Substitutions in an antibody Fv against a Providencia tetratricopeptide repeat protein

Target, a tetratricopeptide repeat protein from Providencia: MAQFYLAEMYFEGKGVSKNYSRAIEWYIKSANQGYADAQLELGYLYYYGDVIKQDKDKASELFKKACLNGIEDYDELCAEWR

Starting antibody Fv: VH: QVQLQESGAEVMKPGASVKISCKATGYNITSSPMEWVKQRPGHGLEWIGEIIPANGETYYNEKFKGKATFTADTSSNTAYMQLSSLTSEDSAVYYCARKLKGVLYWGQGTTLTVSS VL: DIELTQSPATLSVTPGDSVSLSCRASQSIVYRIHWYQQKSHESPRLLIKYASFLASGIPSRFSGSGSGTDFTLSINSVETEDFGMYFCQQSDLYSTTFGGGTKLEIK

All structures and binding effects here came from computation, not measurement.

1. The first mutant carried L:V30→Y in CDR-L1 (H: and L: mark the antibody's heavy and light chains, each numbered sequentially; target residues have no prefix). The valine had rested against F11, Y20 and D50. Our calculations indicated that the substitution disfavored complex formation. The tyrosine hydrogen-bonded to Y20 and traded D50 for V51, so the contacts alone did not explain the loss.

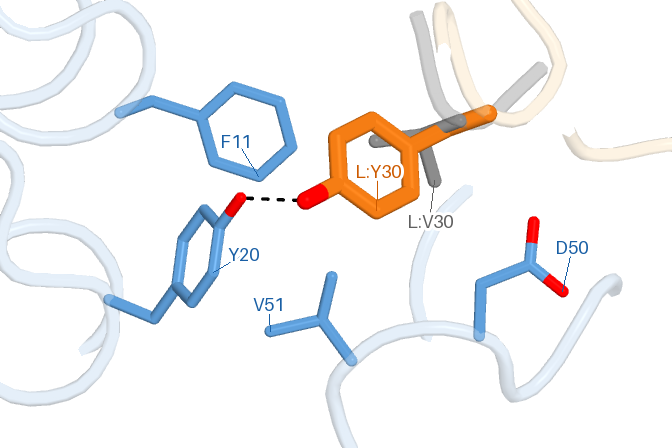
L:V30→Y beside F11, Y20, D50 and V51, with the old side chain gray, the new one orange and the target blue. In every panel, a dashed line is a polar contact in that particular model; only those that persist from model to model count as bonds in the text.

2. This mutant combined H:K101→P, L:R32→A, L:S52→G and L:S91→N. H:K101 had paired with D37, and L:R32 with E8, E12 and E41, while L:S52 hydrogen-bonded to Y48 and L:S91 grazed E12. Grafting the set onto the parent greatly loosened its predicted grip. Those salt bridges vanished, as did the serine's side-chain bond to Y48. Stripping positive charge from an acidic surface was a likely cause, though no substitution could be singled out.

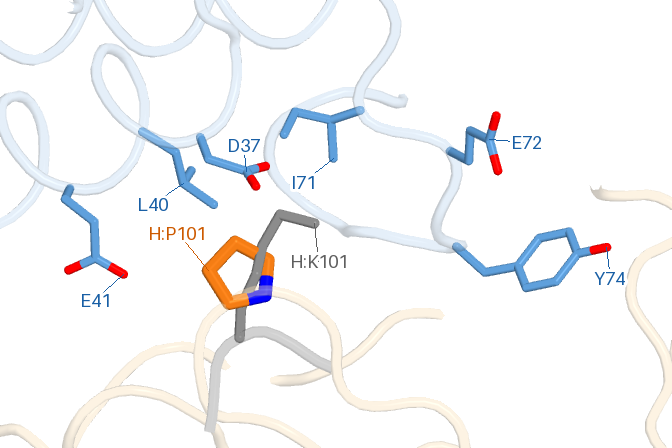
H:K101→P near D37, L40 and I71.

3. Next came H:M34→I and H:K101→N. The methionine, in CDR-H1, had no lasting target contact; the CDR-H3 lysine paired with D37 and touched L40 and I71. Engineered into the parent, the pair tightened predicted binding, and this mutant became the parent. H:N101 hydrogen-bonded to D37 and still touched L40, while H:I34 stayed out of contact. A short amide may have satisfied D37 without immobilizing a long, flexible side chain.

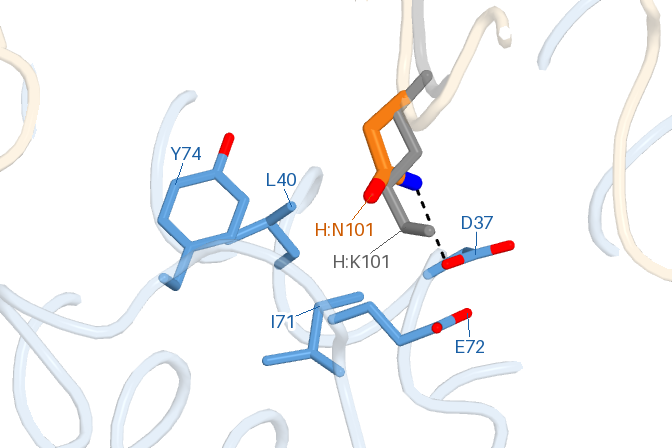
H:K101→N with D37, L40 and I71.

4. L:Y31→I replaced a CDR-L1 tyrosine that hydrogen-bonded to E41 and lay against Y44, L45 and Y48. Per the model, it probably impaired recognition of the target. Of those partners, isoleucine kept only Y48. It apparently lacked both the ring's reach along this helix and a hydroxyl for E41.

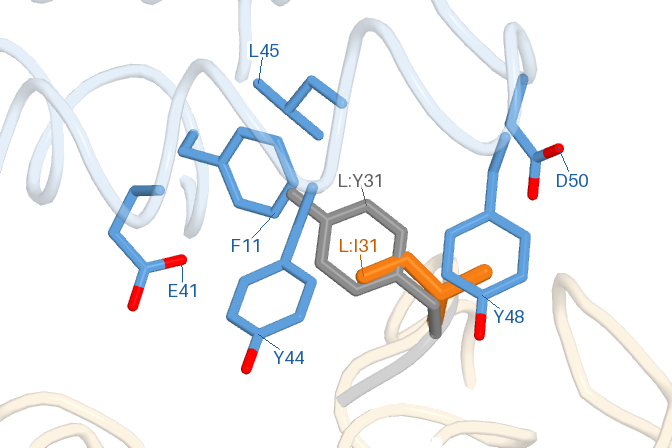
L:Y31→I facing E41, Y44, L45 and Y48.

5. L:D92→A altered a CDR-L3 aspartate that formed a salt bridge with K14 while sitting near the like-charged E12. In the model, this seemed to hurt binding. Alanine only brushed F11, E12 and K18. The attraction to K14 had presumably been worth more than any repulsion from E12.

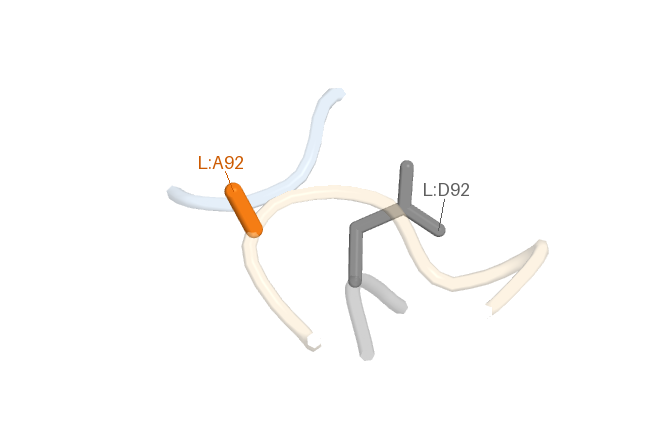
L:D92→A, with the old binder laid onto the new pose and no target residue near enough to draw.

6. This mutant paired H:L100→N with L:L93→V. The CDR-H3 leucine had leaned on E72 and D73; the CDR-L3 leucine touched Y5, E8, M9 and E12, its backbone bonding to E12. Modelled binding moved neither up nor down appreciably, and the parent was kept. H:N100 only skimmed D37 and E72, and L:V93 touched K18 instead. The contacts did not explain why losing so much packing cost so little.

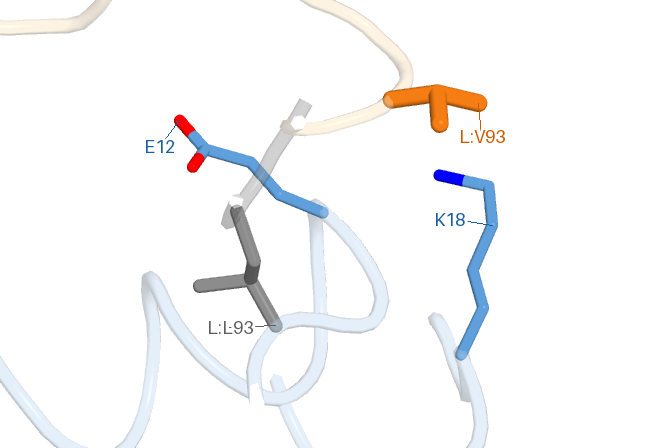
L:L93→V near E12 and K18, with the old binder laid onto the new pose.

7. H:N55→D, H:N101→F, L:L54→R and L:D92→Q came together. H:N55 had no stable contact and L:L54 grazed E76, whereas H:N101 bonded to D37 and L:D92 paired with K14. Our calculations indicated that the combination disfavored the complex. H:F101 spread across D37, L40, I71 and Y74 without a hydrogen bond, and L:Q92 lost the salt bridge. The latter echoed the alanine mutant, but either polar loss could have contributed.

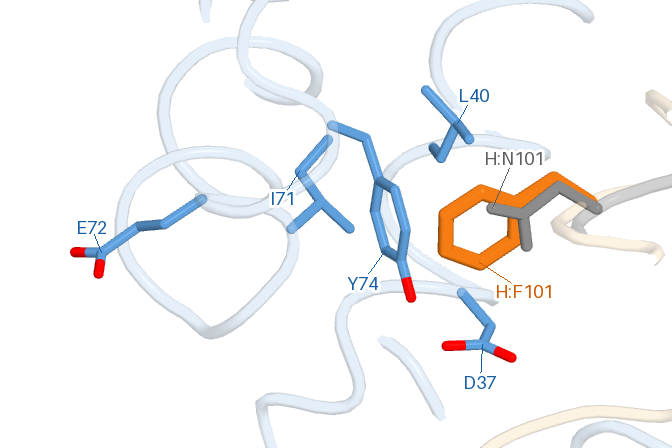
H:N101→F among D37, L40, I71 and Y74.

8. Here the substitutions were L:R32→H and L:S52→K. The CDR-L1 arginine had bridged E8, E12 and E41, touched F11 and hydrogen-bonded to Y27; the CDR-L2 serine held Y48 through backbone and side chain. Grafting both onto the parent sharply weakened its computed hold. Histidine retained only F11 and a hydrogen bond to E41, and lysine merely lay against Y48. A shorter, mostly neutral histidine probably could not serve the glutamate cluster, though the lost serine bonds may also have mattered.

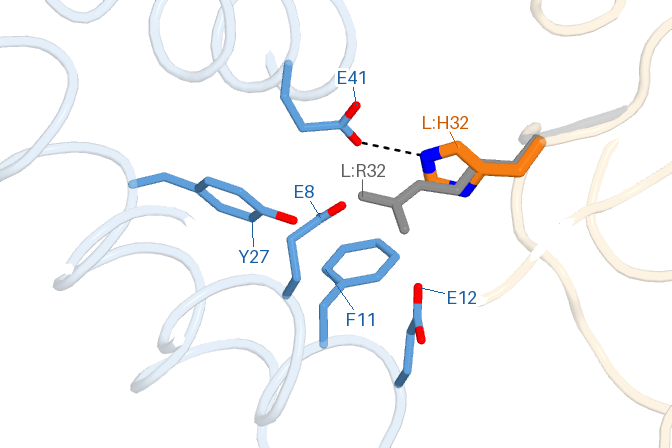
L:R32→H amid E8, F11, E12, Y27 and E41.

9. L:Y50→R changed a CDR-L2 tyrosine that rested on Y44 and bonded to Y48 through its backbone. Built into the parent, it tightened predicted binding and was carried forward. Arginine preserved both interactions and added a salt bridge to E41. Its long stem could evidently stand in for the ring while delivering a complementary charge.

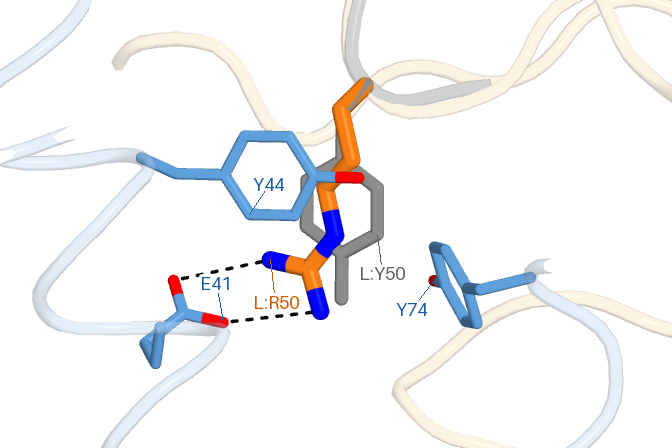
L:Y50→R beside E41, Y44 and Y74.

10. This mutant joined L:Y31→F and L:L93→R. The tyrosine had donated a hydrogen bond to E41, and the leucine covered Y5, E8, M9, E12 and K14. Per the model, the pair probably impaired recognition. Phenylalanine kept the ring's packing but lost the bond, while arginine retained only Y5 and the backbone bond to E12. Since L:93 had tolerated valine in another pair, the missing hydroxyl was a plausible but unproven culprit.

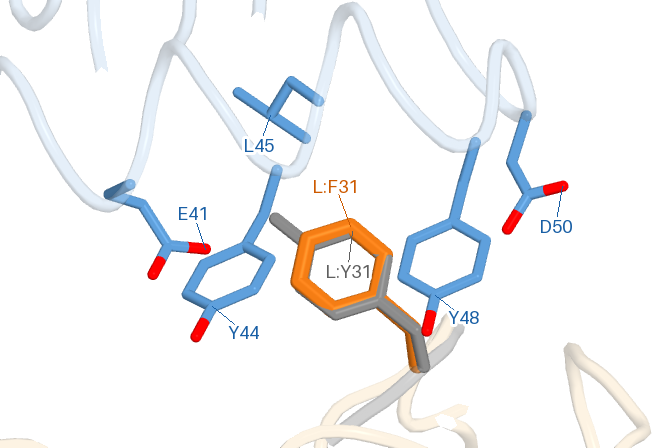
L:Y31→F against E41, Y44, L45 and Y48.

11. The next set was H:N101→K, L:R50→A, L:S52→R and L:S91→N. In order, the old residues had engaged D37, E41 and Y48 and grazed E12. In the calculations, the set seemed to hurt binding badly. H:K101 regained its D37 salt bridge, but L:A50 lost the one to E41, and L:R52 left Y48 for Y47. Undoing both earlier interface changes and losing the serine's bonds probably added up.

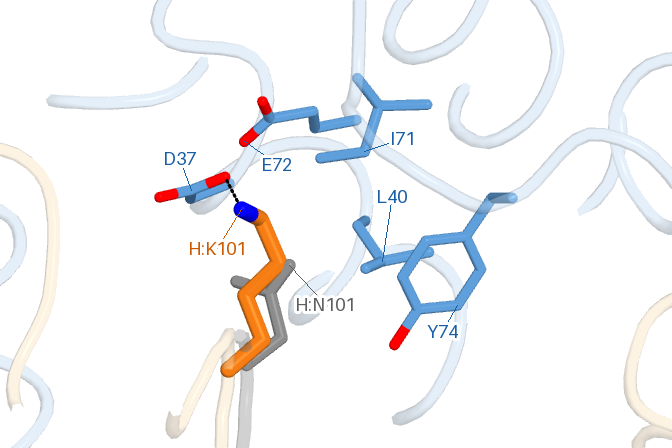
H:N101→K near D37, L40 and I71.

12. L:D92→E lengthened the acid that paired with K14 beside E12. Modelled binding stayed about level, and the parent was retained. Glutamate kept the salt bridge, suggesting that charge mattered more than length here.

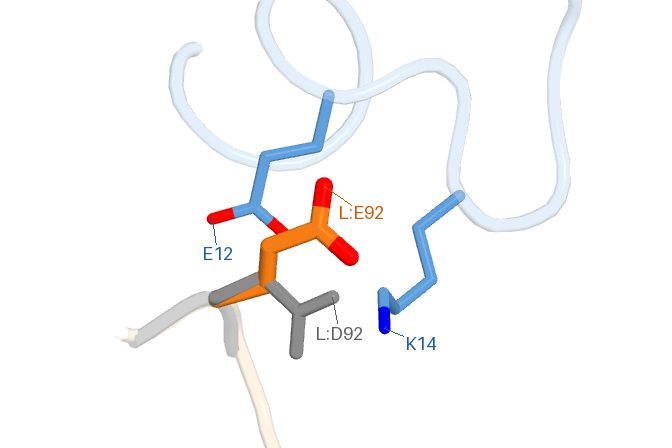
L:D92→E with E12 and K14.

13. H:I34→M restored the original residue at a position with no lasting target contact. Our calculations indicated that it was essentially neutral toward complex formation, and the parent stood. Methionine made no contact either, which pointed to H:K101→N as the source of the third mutant's gain.

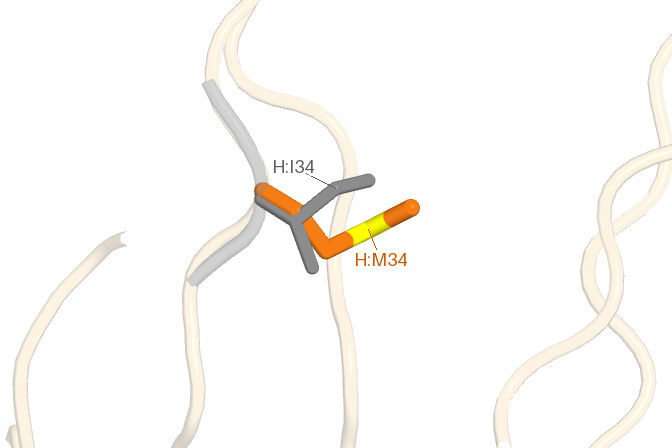
H:I34→M, with no target residue close enough to draw.

14. This mutant combined H:I34→M, H:V103→I, L:R50→K and L:D92→E. H:I34 was out of contact, H:V103 brushed Y74 from CDR-H3, and L:R50 and L:D92 paired with E41 and K14. Grafting them onto the parent improved its predicted grip, making a new parent. The new residues kept much the same partners. Elsewhere, L:Y31 gained a bond to E41's backbone and L:S56 met E76, while the L:R32–E12 and H:R98–D73 salt bridges lapsed. Because H:I34→M and L:D92→E had each been neutral alone, the other substitutions were likelier contributors, though the contacts gave no clear explanation.

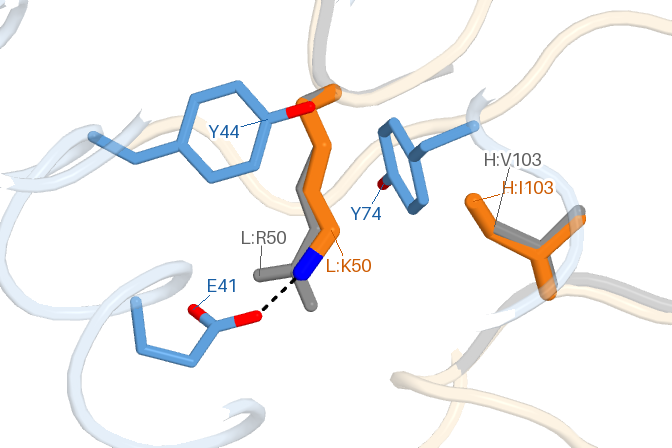
L:R50→K and H:V103→I near E41, Y44 and Y74.

15. L:Y31→F, L:R32→Q, L:S52→N and L:L93→F came together. The tyrosine had bonded to E41, the arginine to E8, Y27 and E41, and the serine to Y48; the leucine lay along Y5, E8, M9 and E12. Engineered into the parent, they greatly loosened predicted binding. The antibody shifted on the target: L:F31 lost its hydrogen bonds, L:Q32 formed no salt bridges, L:F93 moved to K18, and H:N101 let go of D37. Weakening neighboring CDR-L1 anchors together may have unseated it.

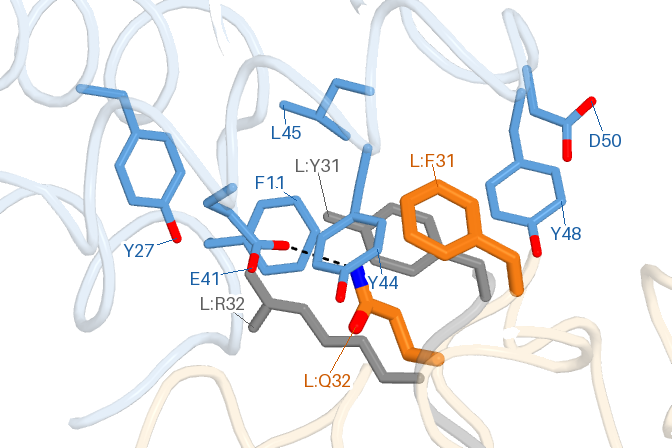
L:Y31→F and L:R32→Q near F11, Y27, E41, Y44 and Y48.

The best design was mutant 14, carrying H:K101→N, H:V103→I, L:Y50→K and L:D92→E relative to the start. It was predicted to bind far better, with a confidently modelled interface.

Final sequence: VH: QVQLQESGAEVMKPGASVKISCKATGYNITSSPMEWVKQRPGHGLEWIGEIIPANGETYYNEKFKGKATFTADTSSNTAYMQLSSLTSEDSAVYYCARKLNGILYWGQGTTLTVSS VL: DIELTQSPATLSVTPGDSVSLSCRASQSIVYRIHWYQQKSHESPRLLIKKASFLASGIPSRFSGSGSGTDFTLSINSVETEDFGMYFCQQSELYSTTFGGGTKLEIK

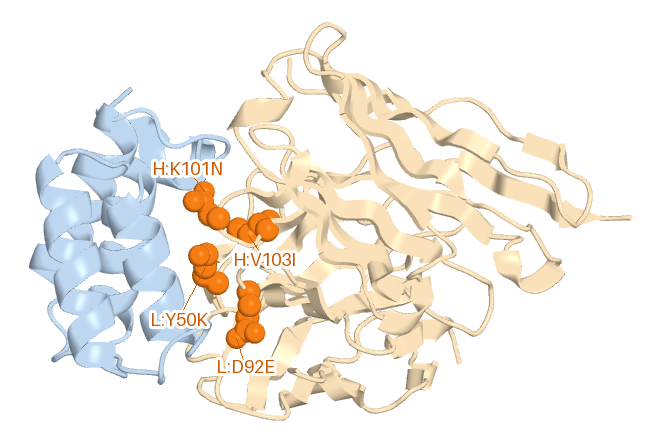
The final complex, with the target pale blue, the binder pale orange and side chains differing from the start as orange spheres.

Overall, the predictions favored a light chain built around the target's E41 and its neighboring tyrosines: arginine at L:32 for the glutamate cluster, lysine or arginine at L:50 for E41, and tyrosine at L:31 to bond with E41 and cover Y44, L45 and Y48. They also favored serine at L:52 for Y48, either acid at L:92 for K14, and a small amide at H:101 for D37. L:F53, against the aromatic patch, and H:R98, paired with E72, were never varied.

The changes to avoid were tyrosine at L:30, isoleucine at L:31 and a neutral residue at L:92. Every severe predicted loss replaced L:S52 together with a basic residue at L:32 or L:50, so their individual shares remained unresolved. Extra bulk or charge was no guarantee of a gain; the model tended to prefer side chains that met a specific polar partner while preserving the packing around it.